The starting design is an 84-residue minibinder set against a universal stress protein from unclassified Desulfobacterales. Its second and third helices lie on the target, and the loop after them reaches a neighbouring target loop.

Target sequence: MVKIKKILVPVDFSESTAKILPYALSVARQYAAEVILLNVVRDLTSWETWVPHPSIEEFANQALSGAEKAMESFCEENSEELKACASYEKKVVAGDPAAEIIETVKSENADMIIMGTHGRKGLEHTIFGSVAENVLRKSPVPVMTVNPHKV

Starting binder sequence: SKKEKRKKIIKQLESVLEQAEKKGDPITLIMANFALFLLMKGSDNEEIKKDFEKVQTEVMSADPDPEAAIESMKEVLEKIKKEQ

Backbone model:
Amino acid sequence: MVKIKKILVPVDFSESTAKILPYALSVARQYAAEVILLNVVRDLTSWETWVPHPSIEEFANQALSGAEKAMESFCEENSEELKACASYEKKVVAGDPAAEIIETVKSENADMIIMGTHGRKGLEHTIFGSVAENVLRKSPVPVMTVNPHKV
Amino acid sequence: SKKEKRKKIIKQLESVLEQAEKKGDPITLIMANFALFLLMKGSDNEEIKKDFEKVQTEVMSADPDPEAAIESMKEVLEKIKKEQ
């Protein structure tokens, strides 16, 4: 029998996340699984070659701080639904979105990913946004996807 | 001078925003947001800082909405310009 003890849920704090979260929490409750809420802030390493600017570190640190504040607000706004889970953690990391999702699955020993097919803007003529597509190709665990624009 | 430096950053931002309208890619959005950050640092206006923080969270997310991000950055830029 497959055991689901820990579920990774990437979030972007948008209306799309609000539509995905109920499905993720329903699955987590059914398995009495721990939830990891993960937000990935795009890091500046991939574009550092065009700007060795003295303000780059400050800009990056402000982006991280803003995402941490947004995560705290998100959890407060959804506290009733999150209380129904056995437990949850929140994480904010900087990096490439798909790579950080996969790395967190491995480091946290998550058994499953539940994520949206698209981020803040979904288009019906595309099946998956680029982050979801990359996660589906690389994930070492099952991935459940939710199309936030159809639910 | 500070005034010339500000004018140069504004021109750069306007150019990058035009590029972002055509491409919509995350890197071009981040470039525009960084230029806007440099302008915001010269402002003491807490409303502008708060508006910038909201836009930065959108721009730096995994899968941003390019049209919404660009529109929001233009709104912050216009507020910065009116301070002068």

In the binder's second helix, I30, N33, F34 and F37 gather around target F59, while K41 forms a salt bridge with target E58. In the third, Q56 and M60 also meet target F59. Binder D63 hydrogen-bonds to the backbone of target G119 and R120. Every structure here, and every gain, loss or lack of change, is computed rather than measured.

What happens with N33V, E53Q, M60V and E67W together? Binder N33 touches target F59, and E53 grazes target Q62 and K69. M60 rests on target F59 and A63 and bonds to the R42 backbone, while E67 pairs with target K121.

The set is predicted to destabilize the complex and is dropped. V33 and V60 preserve the old contacts, and V60 adds target V41, but W67 finds no steady partner and binder I30 leaves F59. Losing that packing and the salt bridge may account for the result.

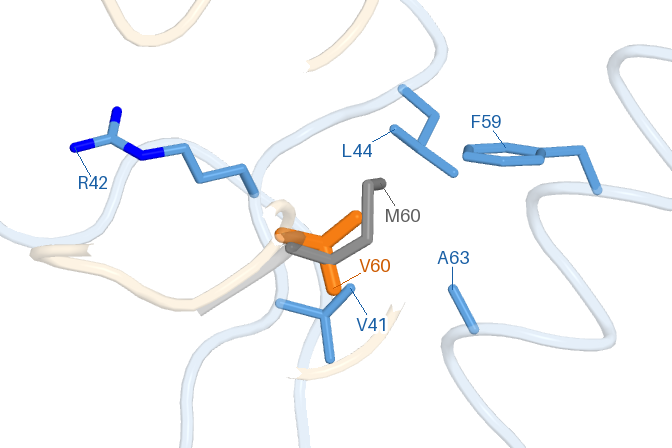
M60V beside target V41, R42, F59 and A63, with the old side chain gray, the new one orange and target residues blue. Dashes in these pictures mark polar contacts in a single prediction; the description keeps to bonds found in a majority of the models.

What does T57V do? This third-helix threonine only brushes target G66, A67 and R120.

It is predicted to stabilize the complex, and the variant becomes the running best. V57 settles against target F13, G66 and A70. Valine has threonine's shape with a methyl replacing the hydroxyl, which probably suits this nonpolar patch.

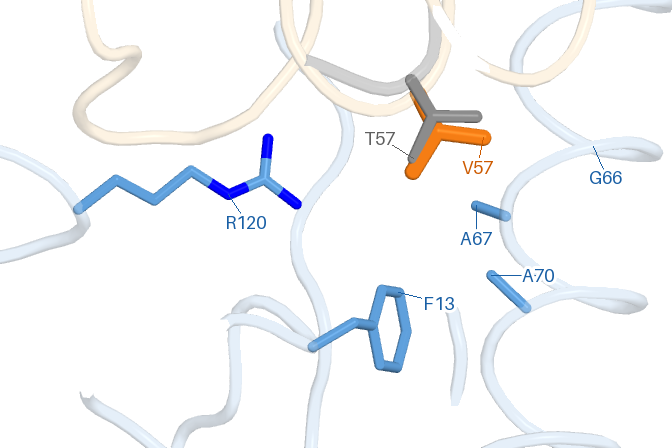
T57V with target F13, G66, A67, A70 and R120.

How do I30P, F34M, F37I and D63E fare? Binder I30 touches target R42, L44 and F59; F34 lies against target H53, S55, I56 and F59; F37 covers target E58, F59 and Q62; and D63 holds target G119 and R120.

They are predicted to destabilize the complex greatly, and the binder cannot be placed reliably. Proline may disrupt the second helix just as two aromatic rings are removed, though this trial cannot apportion the blame.

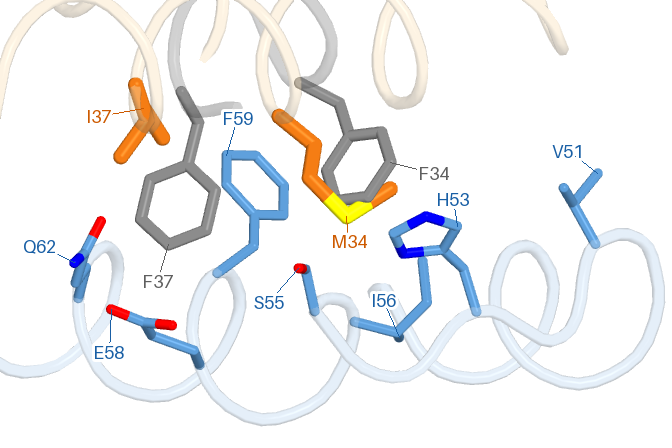
F34M and F37I near target H53, I56, F59 and Q62.

What about F37I, V57M, D63E and D65E? Binder F37 sits on the helix carrying target F59, and V57 on the patch around target G66. In the binder's loop, D63 bonds to target G119 and R120, and D65 skims R120.

A large destabilization is predicted, with no dependable arrangement from which to read contacts. Isoleucine may cover less than the ring did, or methionine may be too long for valine's place.

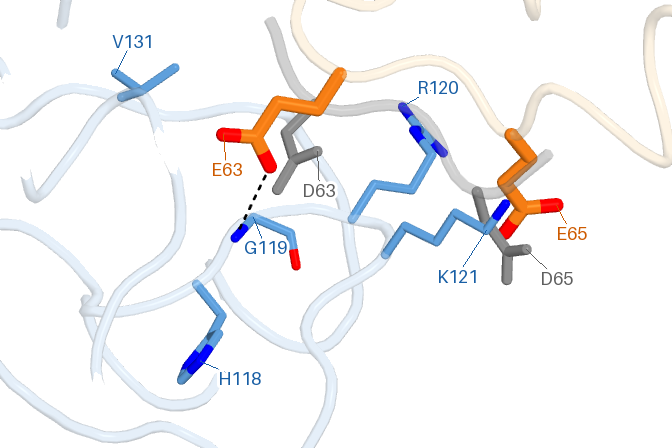
D63E and D65E beside target G119, R120 and K121.

What follows from F34L, F37R, K41R and M60H? Binder F34, F37 and M60 all touch target F59, and K41 bonds to target S55 and E58.

This combination is predicted to destabilize the complex severely, leaving the binder's position uncertain. Shrinking one hydrophobic side chain and making two others polar or charged plausibly dismantles the cluster around F59.

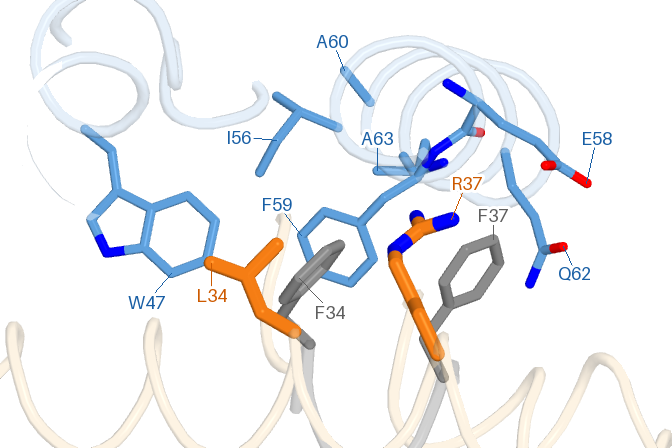
F34L and F37R, overlaid on the earlier design's pose, with target I56, E58, F59 and Q62.

How does M31L alone compare with the running best? Binder M31, in the second helix, has no lasting contact with the target.

Predicted stability is about the same, so the substitution is not kept. L31 makes no steady contact either, which probably explains the indifference.

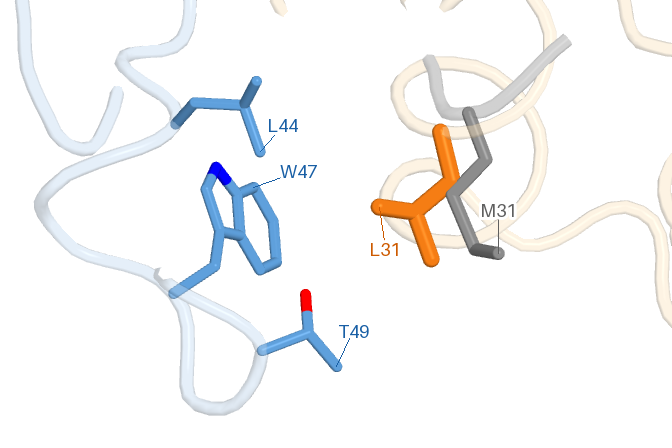
M31L with target L44, W47 and T49.

What does D63E do by itself? The loop aspartate lies against target G119 and hydrogen-bonds to the backbone there and at R120.

It is predicted to leave stability essentially unchanged, and D63 stays. Glutamate retains those bonds, adds others to target S130 and V131, and touches G129. The cost of ordering and desolvating a longer charged side chain may cancel the gain.

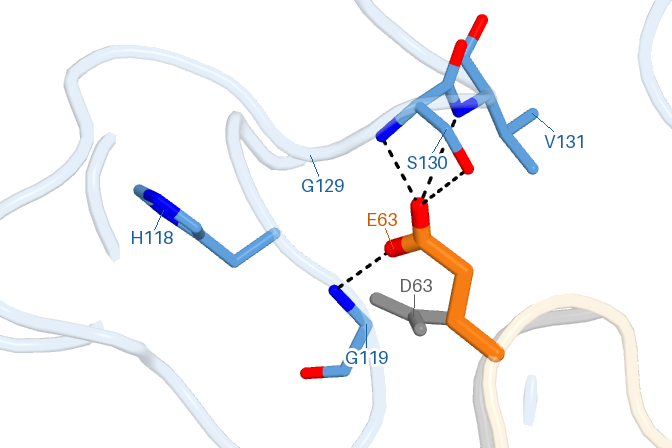
D63E among target G119, G129, S130 and V131.

And if D63E comes with P26E, F37H and E53N? Binder P26 rests on target R42, F37 on target E58, F59 and Q62, and D63 on the target loop. In the running best, E53 forms a salt bridge with target K69.

The four are predicted to destabilize the complex strongly. E26 gains a salt bridge to R42, H37 bonds to Q62, and E63 makes its extra bonds. However, the K69 bridge disappears, H37 leaves E58, and binder I30 and K41 lose packing. Since D63E alone is neutral, the other three are likelier causes.

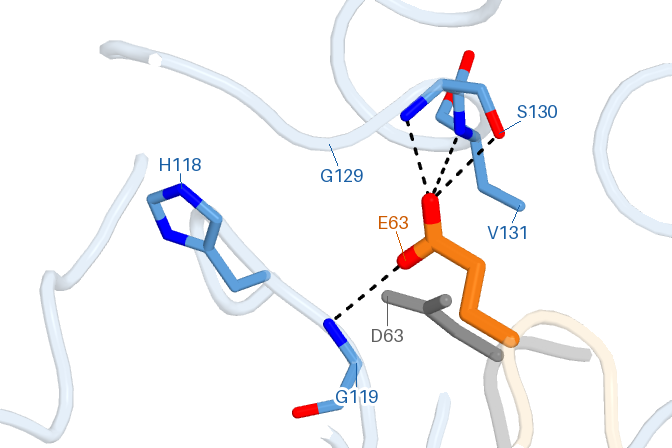
D63E with target H118, G119, S130 and V131.

What is the effect of I30V, F37Y, K41R and F52I? Binder I30 touches target R42, L44 and F59, F37 and K41 share target E58, and F52 grazes target F59 and Q62.

The prediction is a greatly destabilized complex. Y37 hydrogen-bonds to E58 and R41 keeps the salt bridge, but V30 trades its former partners for target W47, and binder P26 leaves R42. Even conservative substitutions, taken together, seem able to unseat this helix.

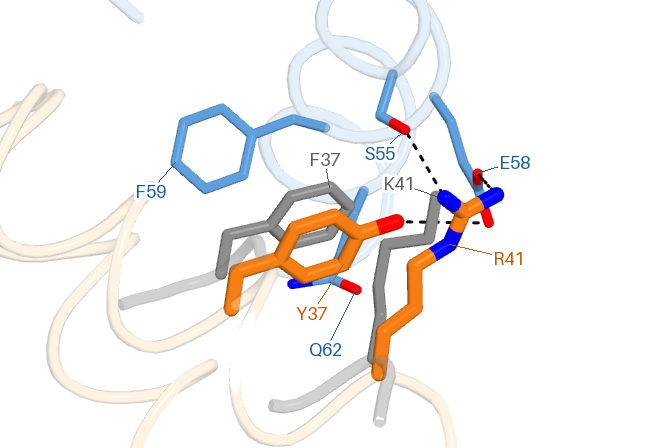
F37Y and K41R facing target S55, E58, F59 and Q62.

How does S61H turn out? This loop serine hydrogen-bonds to target R120 and, through its backbone, to target R42.

Histidine is predicted to destabilize the complex. It still bonds to R120 and now leans on it and on target D12, but the R42 bond is gone. The larger ring may nudge the binder's loop out of position.

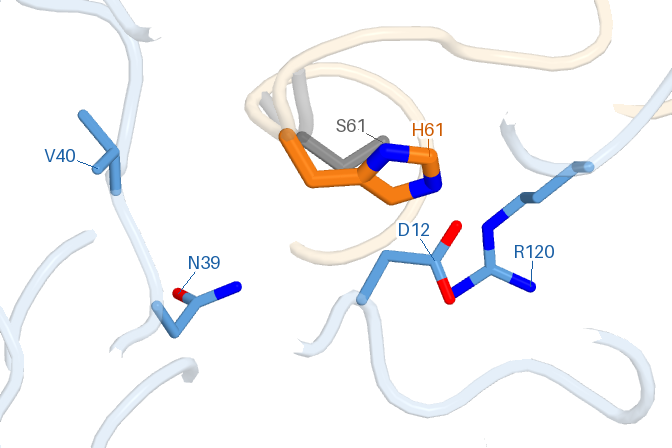
S61H near target D12, N39, V40 and R120.

What comes of F34N? The binder's ring lies among target H53, S55, I56 and F59.

This single substitution is predicted to destabilize the complex sharply, and no trustworthy placement emerges. A small polar amide presumably cannot replace the ring's broad nonpolar surface. The earlier sets that removed F34 fit this reading.

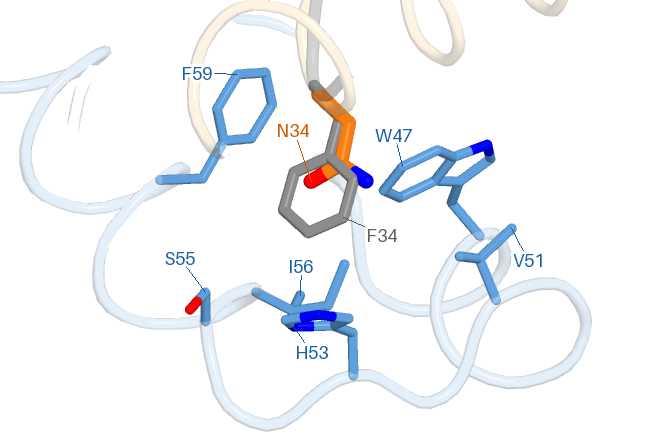
F34N, overlaid on the earlier design's pose, with target H53, S55, I56 and F59.

Where does V57D lead? Binder V57 sits against target F13, G66 and A70.

It is predicted to destabilize the complex. Aspartate merely brushes target G66, A67 and R120, as threonine did, and binder F37 and K41 lose some packing. Both polar residues trail valine, suggesting that this patch prefers a nonpolar partner.

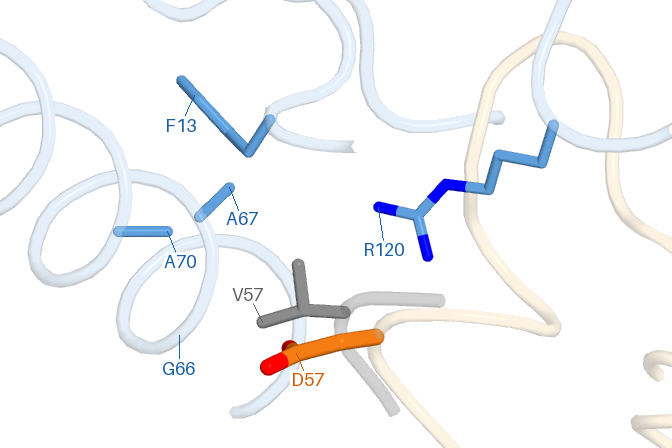
V57D with target F13, G66, A67, A70 and R120.

What if V57D is joined by F52R, M60F and S61W? Binder V57 occupies that same patch, F52 skims target F59 and Q62, M60 contacts target R42, L44, F59 and A63, and S61 bonds to target R42 and R120.

Together they are predicted to destabilize the complex greatly. R52 bonds to Q62 and both new rings find packing, but D57 has no steady partner, the serine's bonds vanish, and binder I30 and Q56 lose their hold on F59. Added bulk may compound the aspartate's cost.

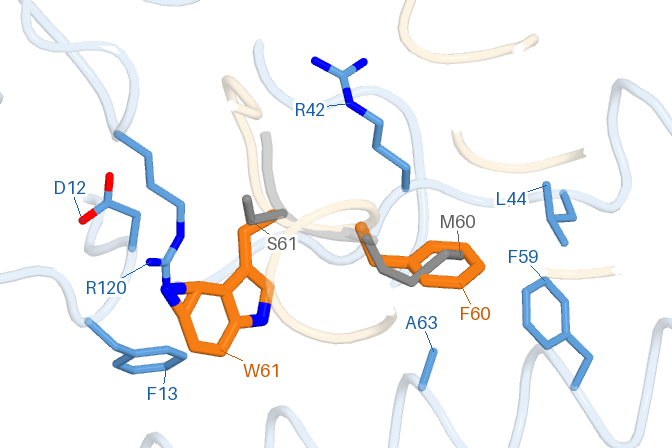
M60F and S61W among target D12, F13, R42, F59 and R120.

How do I27D, M31L, N33L and N45D compare? Binder I27 grazes target W47 and W50, N33 touches target F59, and neither M31 nor loop residue N45 has a steady partner.

They are predicted to stabilize the complex, and all four join T57V in the running best. L31 now reaches target W50 and L33 rests on F59, while D27 and D45 make no lasting contact and binder F37 leaves target Q62. Leucine may suit F59 better than asparagine does, but no trial isolates this, and M31L alone was neutral.

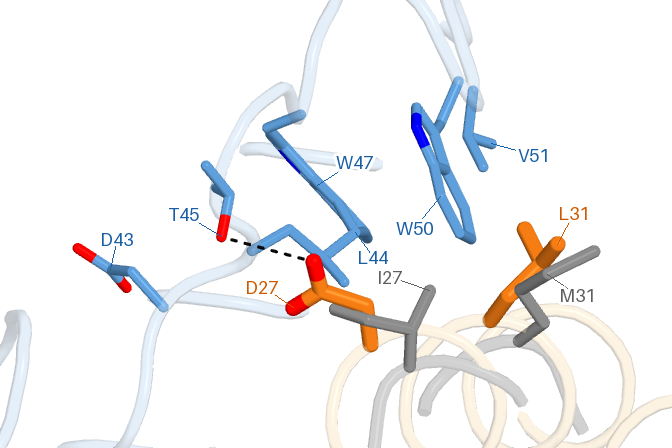
I27D and M31L near target L44, W47 and W50.

What does Q12L do? Binder Q12, in the first helix, makes no steady target contact.

No appreciable change in stability is predicted, and Q12 remains. Leucine also stays clear of the target. Binder L31 loses touch with target W50, which suggests that this contact contributes little.

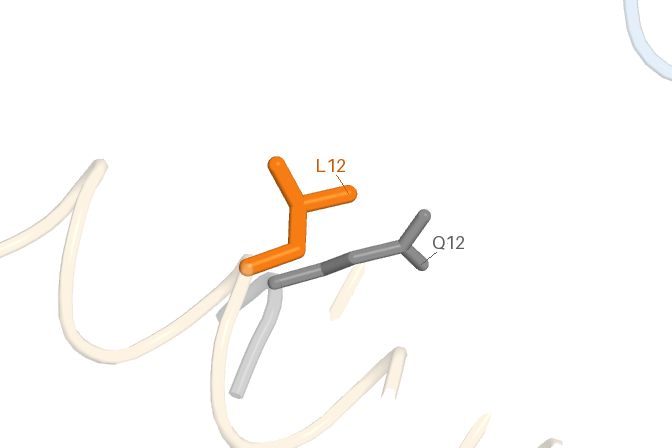
Q12L, with no target residue near enough to draw.

How does D63E behave in the present running best? Binder D63 still holds the backbone of target G119 and R120.

The complex is predicted to be about as stable as before, so the substitution is left out. E63 extends to target G129, S130 and V131, and binder F37, E53 and V57 gain packing. These added contacts do not explain the flat result.

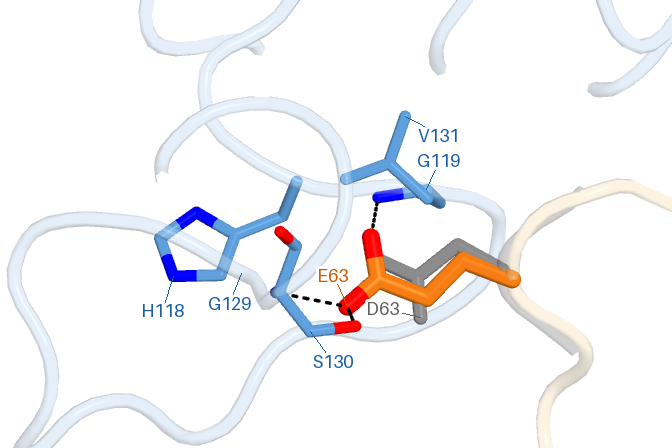
D63E beside target G119, G129, S130 and V131.

The best design overall carries I27D, M31L, N33L, N45D and T57V, and is predicted to form a far more stable complex than the starting design.

Final binder sequence: SKKEKRKKIIKQLESVLEQAEKKGDPDTLILALFALFLLMKGSDDEEIKKDFEKVQVEVMSADPDPEAAIESMKEVLEKIKKEQ

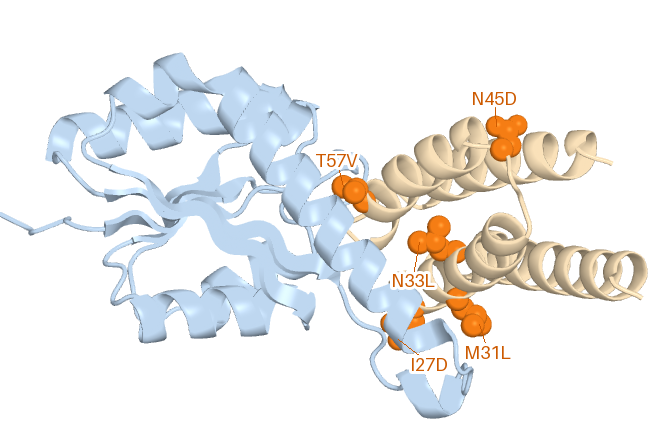
The final complex, with the target pale blue, the binder pale orange and side chains that differ from the start as orange spheres.

The predictions favor a hydrophobic cluster around target F59, built from binder I30, L33, F34, F37 and M60. The case for a large nonpolar side chain is clearest at 34. Every set replacing F37 also fares badly, although that position is never changed alone. At 57, a small nonpolar residue suits the patch around target G66. Polar contacts border this core, with binder K41 meeting target E58, Q56 meeting target Q62, and a small S61 and either acidic residue at 63 meeting the target loop around R120.

The predictions argue against a small polar residue at 34, aspartate at 57 and bulk at 61. They also give no reason to trade established packing for extra hydrogen bonds.